# Designing a minibinder against an SseB domain protein

The starting design is an 85-residue helical minibinder that rests on its target through helix 1, helix 3 and the loop that follows. The target is an SseB protein N-terminal domain-containing protein from [Ruminococcus] lactaris, possibly represented here by a single domain.

Target sequence: MADYEKAVKEGRLTLPSSDQCSKIAATTFTDAPDGILEIVIPANIIFIEEGTFADLKDVEWYETEPDNPVYVSRDGVLFSEQETCLFAFPAGRTGIYPIPENVVRLAKDAFSESRLFKVIGMKERGMEQTDLPDTLVVE

Starting binder sequence: MPRRPGETEEERRRREIRELNRKYLPIFDKKFQPLRVKIFKIRADNPELTDEQFAAVVREMGKEYGATEAEAEIFVDVLVNMLPP

Backbone model:
Amino acid sequence: MADYEKAVKEGRLTLPSSDQCSKIAATTFTDAPDGILEIVIPANIIFIEEGTFADLKDVEWYETEPDNPVYVSRDGVLFSEQETCLFAFPAGRTGIYPIPENVVRLAKDAFSESRLFKVIGMKERGMEQTDLPDTLVVE
Amino acid sequence: MPRRPGETEEERRRREIRELNRKYLPIFDKKFQPLRVKIFKIRADNPELTDEQFAAVVREMGKEYGATEAEAEIFVDVLVNMLPP
């Protein structure tokens, strides 16, 4: 499925894609190694199960090829549903993150393993997630 | 953070993220998990503490959990500079 040896050495993983593979299953990264810093989503990947990236604790940046019709990256944060769904926040980033105002839904485990100190807009908009880190201030 | 000559805005944002990560991510080392849980809760639950009072709490608790003075100051910086009351 994914070539982890190259990805760990380079810190960047481009998801596999072909005419025969437009979907990414949630089990894709079950045994993924540490050290993947960036994930690239090819334009032909139009379905990723929610929670697929939940255990990738080192990712600092999600990138989409510009022609992807489903997913888009804004400052390295992955969105879907015409940017109304925050699909995955890169867990290897720290700081304070205001969820963009147009977001009305968080994908399953979008903030899993987060190293943020604070996220703004989650509690305020009723978009609660469970299993968030104890050190994450949720507003 | 100002852009460098020839740097795009996206490149500047990536550089900013990396610099922030390099400075603050070390406090997320596994050995500090019990300390992180306690001091983040203390700051959140006691917004009336002055920065000086909170820093004293962090330094004392840091010693109990094996943090060096430098590591304790990173915790203080996070809770004072990144998470103002």
């Amino acid at each position: 499925m994914a070539d982890y040896e190259k990805a760990v050495k380079e810190g960047r993983l481009t998801l596999p894609s072909s005419d025969q593979c437009s979907k990414i299953a949630a089990t894709t990264f079950t045994d993924a190694p540490d050290g993947i810093l960036e994930i690239v989503i090819p334009a032909n990947i139009i379905f990723i199960e929610e929670g697929t990236f939940a255990d990738l604790k080192d990712v600092e940046w999600y990138e989409t090829e510009p022609d992807n019709p489903v997913y888009v990256s804004r400052d390295g944060v992955l969105f879907s549903e015409q940017e109304t769904c925050l699909f995955a926040f890169p867990a290897g980033r720290t700081g304070i993150y205001p969820i963009p105002e147009n977001v009305v839904r968080l994908a399953k485990d979008a903030f899993s393993e987060s190293r943020l100190f604070k996220v703004i807009g989650m509690k305020e908009r009723g978009m609660e997630q469970t299993d968030l880190p104890d050190t994450l201030v949720v507003e | 953070m100002p852009r460098r000559p020839g740097e795009t805005e996206e490149e500047r944002r990536r550089r900013e993220i990396r610099e922030l990560n390099r400075k603050y991510l070390p406090i997320f080392d596994k050995k500090f998990q019990p300390l992180r849980v306690k001091i983040f809760k203390i700051r959140a639950d006691n917004p009336e503490l002055t920065d000086e009072q909170f820093a004293a709490v962090v330094r004392e608790m840091g010693k109990e959990y094996g943090a060096t003075e430098a590591e304790a100051e990173i915790f203080v910086d996070v809770l004072v500079n990144m998470l103002p009351p």

Early in helix 1, binder R13, R14 and R18 form salt bridges to the target's acidic E38, E63 and D75, around target W61. Midway along, binder N21 hydrogen-bonds to the backbone of target G92 and T94. Binder Y24, I27, F28, V78, M82 and L83 gather around target F117.

All structures and binding effects here are computed, and no binder has been made or tested. Each variant is built on the best design so far, called the reference, and compared with it. Mutations always refer to the binder.

## The ring at target F117

The first variant carries F28M, replacing a phenylalanine that packs against target R115 and F117. Predicted affinity decreases. The pose shifts, and the methionine keeps F117 but loses R115. A flexible chain probably covers this surface less well than a flat ring.

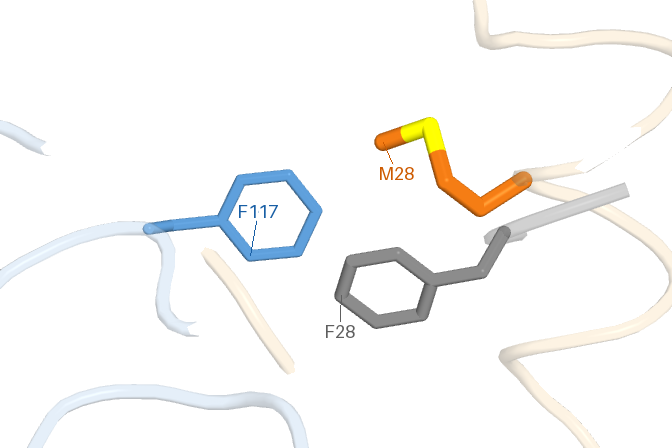
F28M beside target F117, with the old binder overlaid on the new pose; in close-ups, old side chains are gray, new ones orange and target residues blue. In every panel, a dashed line is a polar contact in that particular model; the text counts only contacts that most of the models share.

The next combines L20R, I27V and F28W. Binder L20 only grazes target T94, while I27 and F28 both meet F117. This variant is far inferior by the score, and the model cannot place it reliably. The larger ring may fit badly, but any of the three mutations could be responsible.

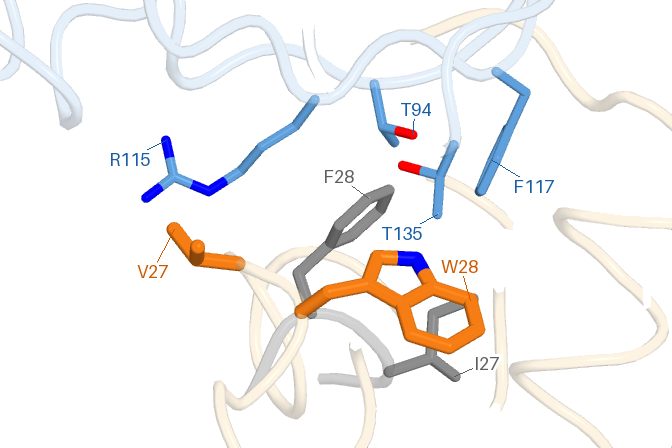
F28W and I27V overlaid on the reference pose, near target T94, R115, F117 and T135.

## The acidic patch around target W61

R14V, R36L and V78W are made together. Binder R14 bridges to target E38 and E63 and lies against W61; R36 touches target T135, and V78 touches F117. Predicted affinity falls sharply, with no dependable pose. Lost salt bridges and crowding by the tryptophan are both plausible causes.

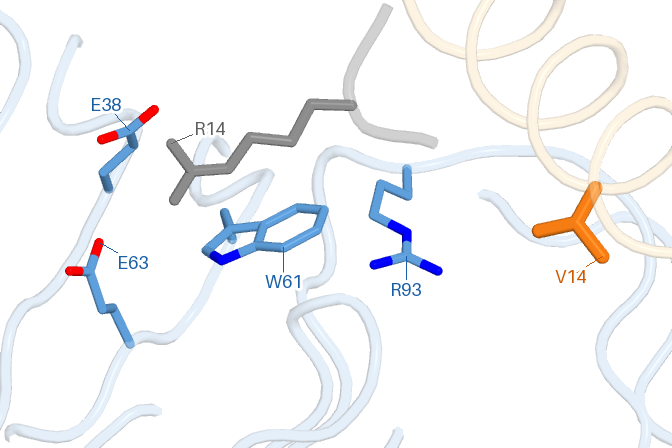
R14V overlaid on the reference pose, with target E38, W61, E63 and R93.

R14W alone changes the arginine that pairs with those two glutamates. Again there is a large decrease in predicted affinity and no convincing complex. Tryptophan offers packing surface but no charge, which suggests that this position needs the arginine's charge or its slender shape.

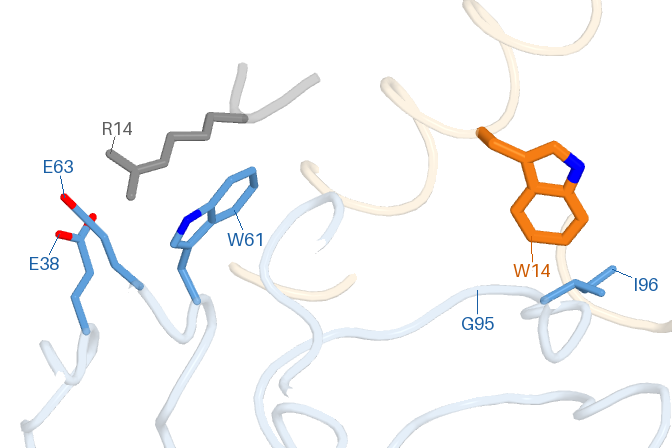
R14W overlaid on the reference pose, near target E38, W61 and E63.

I17V and V78L shorten a side chain resting on target W61 and R93 and lengthen one resting on F117. By the score, the pair is much inferior. The binding mode becomes uncertain, leaving no contacts to explain why such conservative changes cost so much.

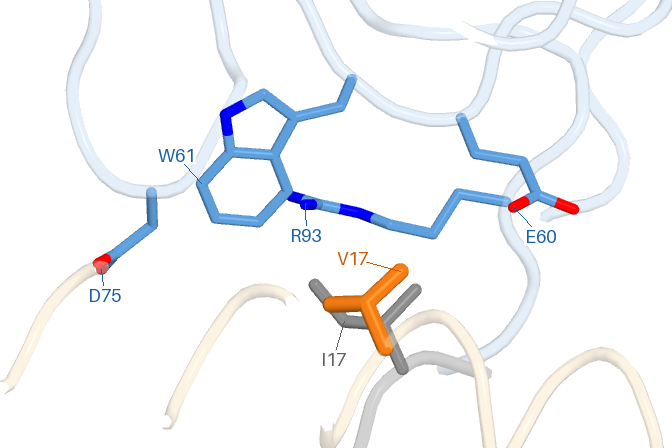
I17V with target E60, W61, D75 and R93.

E10R reverses the charge of a residue that only brushes target W61. Predicted affinity increases, and this variant becomes the reference. The arginine forms salt bridges with target E38 and E63 and packs on W61, although binder R18 gives up its bridge to E38. The likely benefit is that an attracted side chain replaces one the acidic patch would repel.

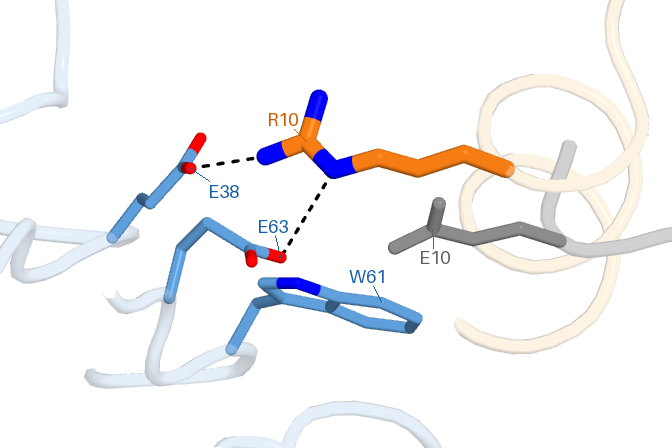
E10R facing target E38, W61 and E63.

## The target loops around T94 and R115

Y24H, F28H and R36Q alter two rings lying on target F117 and an arginine touching T135. In the reference, F28 also meets target R115 and T135. The combination proves far inferior by the score. Both histidines hydrogen-bond to target T94 and retain F117, but binder L25 loses R115. The new bonds may not repay the loss of larger, more hydrophobic rings.

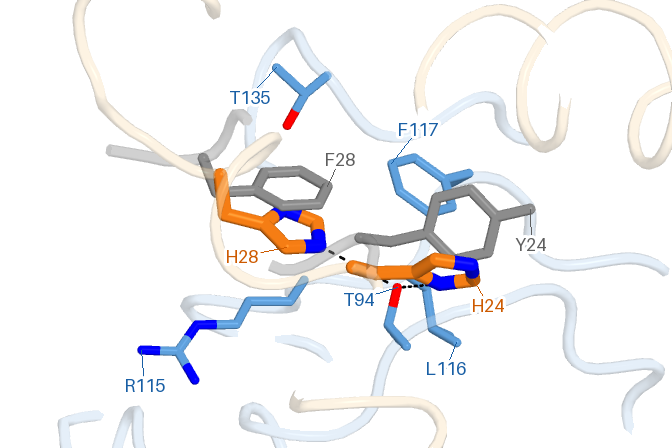
F28H and Y24H among target T94, R115, F117 and T135.

F28H appears again with V78F and M82L, at three positions that all contact target F117. Predicted affinity drops steeply. H28 bonds to the backbone of target R115 and F78 reaches G95, but L82 merely skims I96. Binder Y24, position 82 and L83 all lose F117, so disrupted packing around that ring is a reasonable explanation.

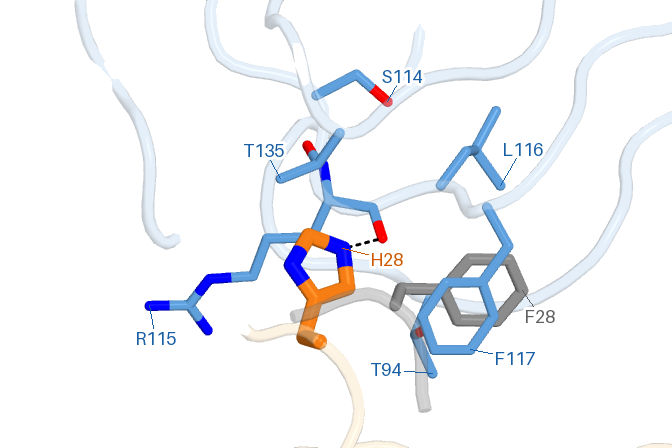
F28H near target T94, R115, F117 and T135, with the old binder overlaid on the new pose.

The following variant has N21Y, Y24F and F28A. Binder N21 hydrogen-bonds to target E60 and the backbone of G92 and T94, while both rings contact F117. The result is much inferior by the score, without a trustworthy pose. Tyrosine is unlikely to reproduce asparagine's compact bonding, and alanine leaves little to pack with, though these effects cannot be separated.

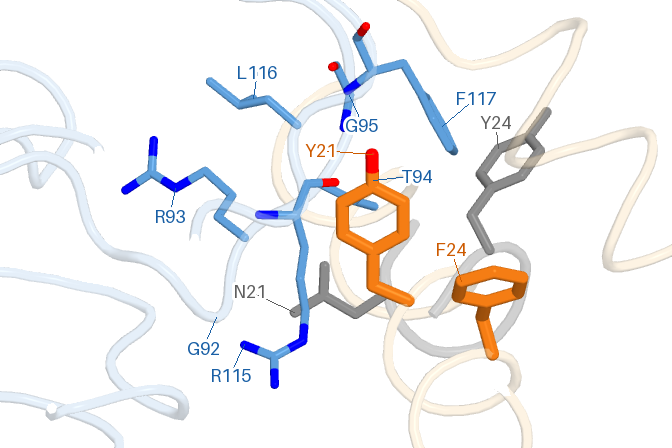
N21Y and Y24F overlaid on the reference pose, near target G92, T94, R115 and F117.

## The flanks of the interface

R18M, Q33I and L83A change residues that lightly touch target E60 and D134, plus a leucine packed against target F117, K118 and V137. Predicted affinity decreases. In a shifted pose, M18 packs on target E60 and W61 and I33 on T135, but A83 only grazes I96. Losing the leucine's contacts may outweigh the additions.

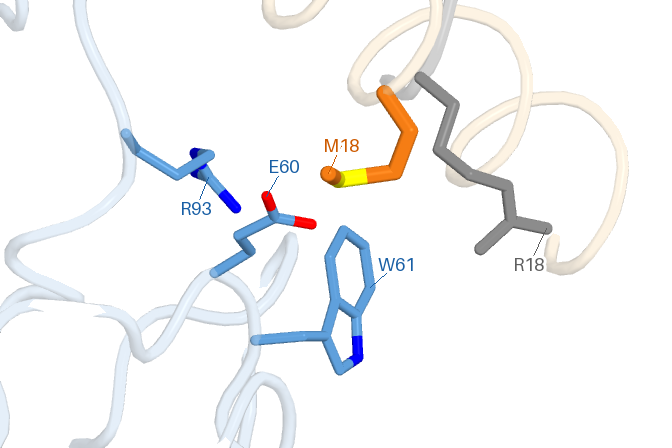
R18M with target E60, W61 and R93, the old binder overlaid on the new pose.

R10N, Y24F and L83A replace the arginine bridging target E38 and E63, the tyrosine on F117 and that same leucine. A large fall in predicted affinity follows, and no reliable pose emerges. Removing the charge at position 10 probably contributes, given the result of E10R.

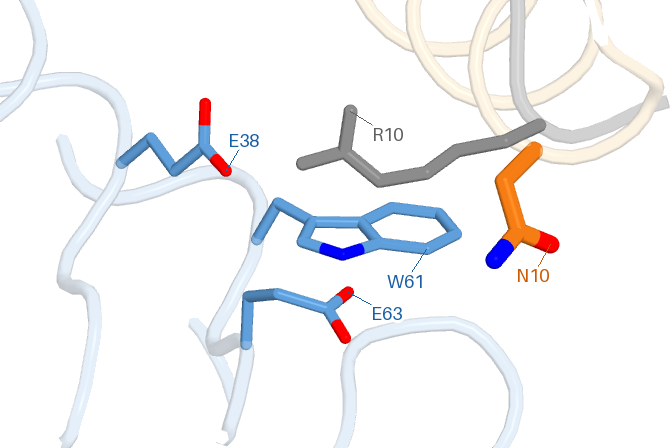
R10N beside target E38, W61 and E63.

Next come Q33K, V76A and N81E. Binder Q33 has marginal contact with target D134, and the two helix 3 residues have no stable target partner. The variant is superior by the score, so all three mutations are carried forward. K33 still only brushes D134, and A76 and E81 make no lasting contact. Elsewhere, binder R14 gains a bridge to target E60 and F40 reaches F117, while N21 loses its bond to T94. The contacts do not reveal which mutation helps.

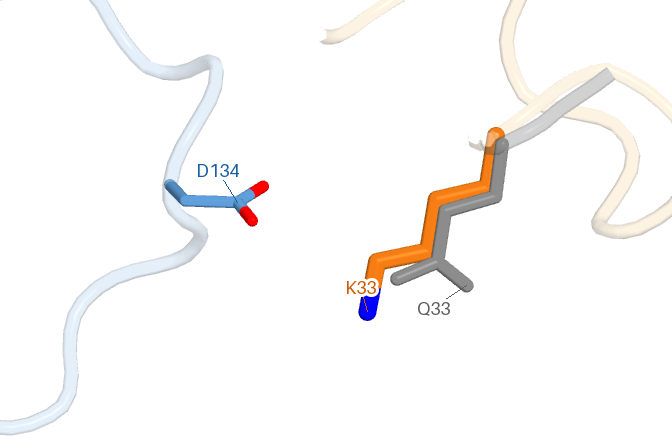
Q33K near target D134.

Y24N, F40M and L79Y change three residues now touching target F117; Y24 also meets T94, and F40 meets T135. Predicted affinity is greatly reduced, and the model finds no credible placement. Removing two rings while adding one elsewhere may spoil the fit around F117.

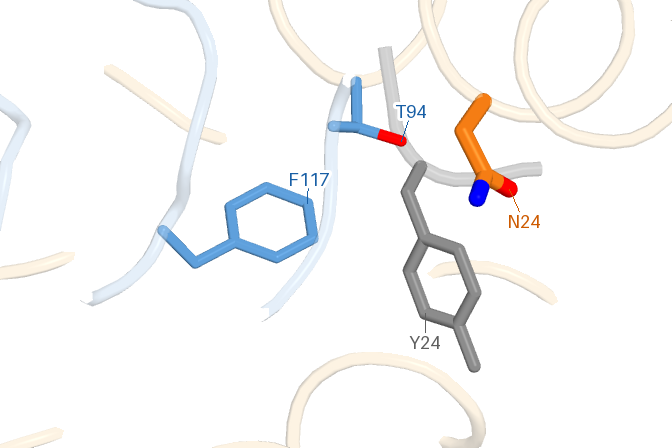
Y24N with target T94 and F117.

## Charged and nonpolar contacts along helix 1

In R14E, Y24W and F28L, the outgoing arginine bridges target E38 and E60, and both outgoing rings contact F117. This variant is markedly inferior by the score and has no well-defined pose. Glutamate would face like charges, a likely penalty, although the ring substitutions may also matter.

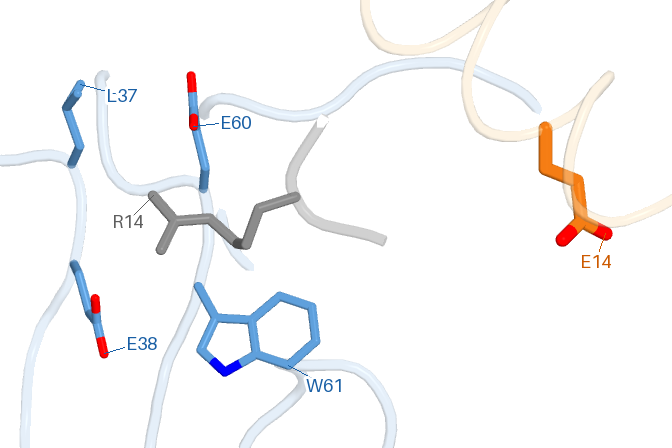
R14E overlaid on the reference pose, near target E38, E60 and W61.

R10I and R13W replace two arginines lying on target W61, the first paired with E38 and E63 and the second with D75. Predicted affinity decreases greatly, and the binder's position is unresolved. Hydrophobic surface apparently cannot stand in for these charged contacts.

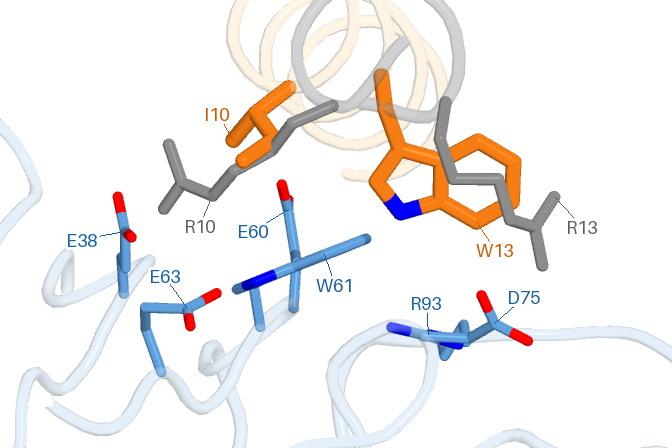
R13W and R10I with target E38, W61, E63 and D75.

I27L exchanges an isoleucine on target F117 for its isomer. By the score, it is far inferior. Leucine still touches F117, but binder L79 loses that ring and L25 loses target T94, while N21 regains its bond to T94. Altered branching may disturb neighboring side chains, though these changes hardly explain so large an effect.

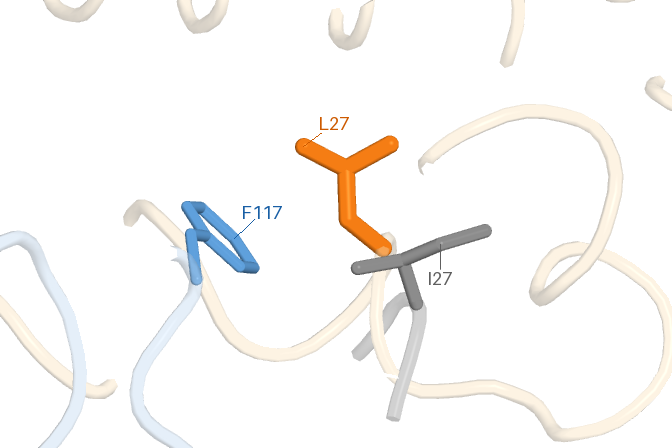
I27L against target F117.

## The surface from target T135 to K118

R36M and F40I change two residues that contact target T135, with F40 also on F117. Predicted affinity goes down substantially, and no secure pose is found. The loss of either the charge or the ring could be the cause.

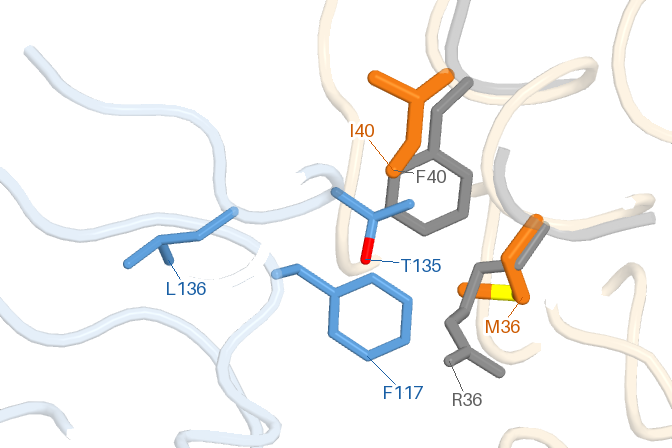
F40I and R36M overlaid on the reference pose, with target F117, T135 and L136.

M61I and M82V replace two methionines. Binder M61, in helix 2, has no persistent target contact, whereas M82 packs on target G95, I96 and F117. Predicted affinity increases, and both mutations are kept. V82 packs on target I96, F117, K118 and V137, and its backbone hydrogen-bonds to K118. Binder D29 gains a salt bridge to target R115, while Y24 and I27 leave F117. The shorter valine may let helix 3 settle closer, but I61 could also contribute from within the binder.

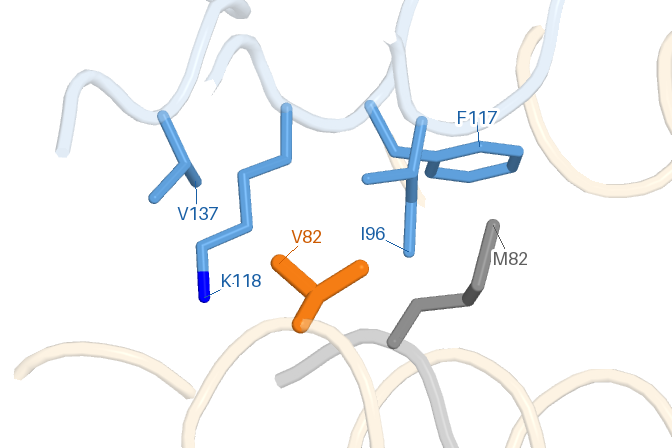
M82V among target I96, F117, K118 and V137, with the old binder overlaid on the new pose.

## The assembled interface

That last variant is the best overall. It carries E10R, Q33K, M61I, V76A, N81E and M82V, has a confidently modelled interface, and is far superior to the start by the score. In this complex, binder R36 also forms a salt bridge with target D134, and E81 packs on target I96.

Final binder sequence: MPRRPGETERERRRREIRELNRKYLPIFDKKFKPLRVKIFKIRADNPELTDEQFAAVVREIGKEYGATEAEAEIFADVLVEVLPP

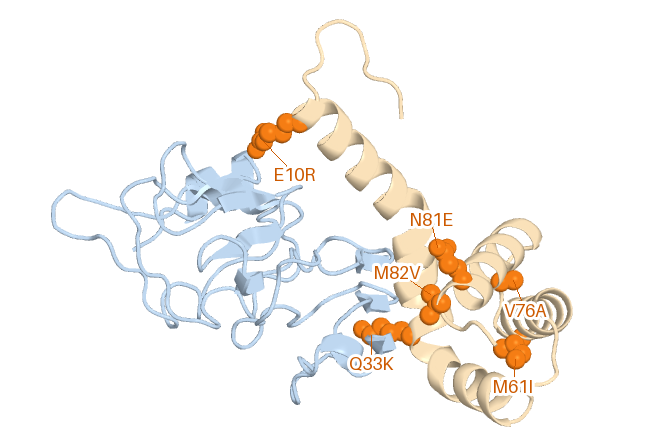
The whole final complex, with the target pale blue, the binder pale orange and side chains that differ from the start as orange spheres.

## What this target wants

The predictions favor arginines at binder positions 10, 13 and 14, pairing with target E38, E63 and D75 while lying against W61. Single mutations support this at 10 and 14. Beside them, the best design keeps I17 for packing and N21 for hydrogen bonds to the backbone of target G92 and T94.

Around target F117, the predictions favor a fitted hydrophobic surface: phenylalanine at binder position 28, supported by F32 and compact valines at 78 and 82. Binder D29 and R36 add salt bridges to target R115 and D134 at the margins, and F40 packs on target V137. Isoleucine is preferred to leucine at binder position 27, even though it leaves F117 in the final model.

The changes to avoid are neutral or acidic replacements for the three arginines facing the acidic patch, and loss of the phenylalanine at 28. Bulkier residues at 78 and alanine at 83 also appear only in inferior variants, though always alongside other mutations.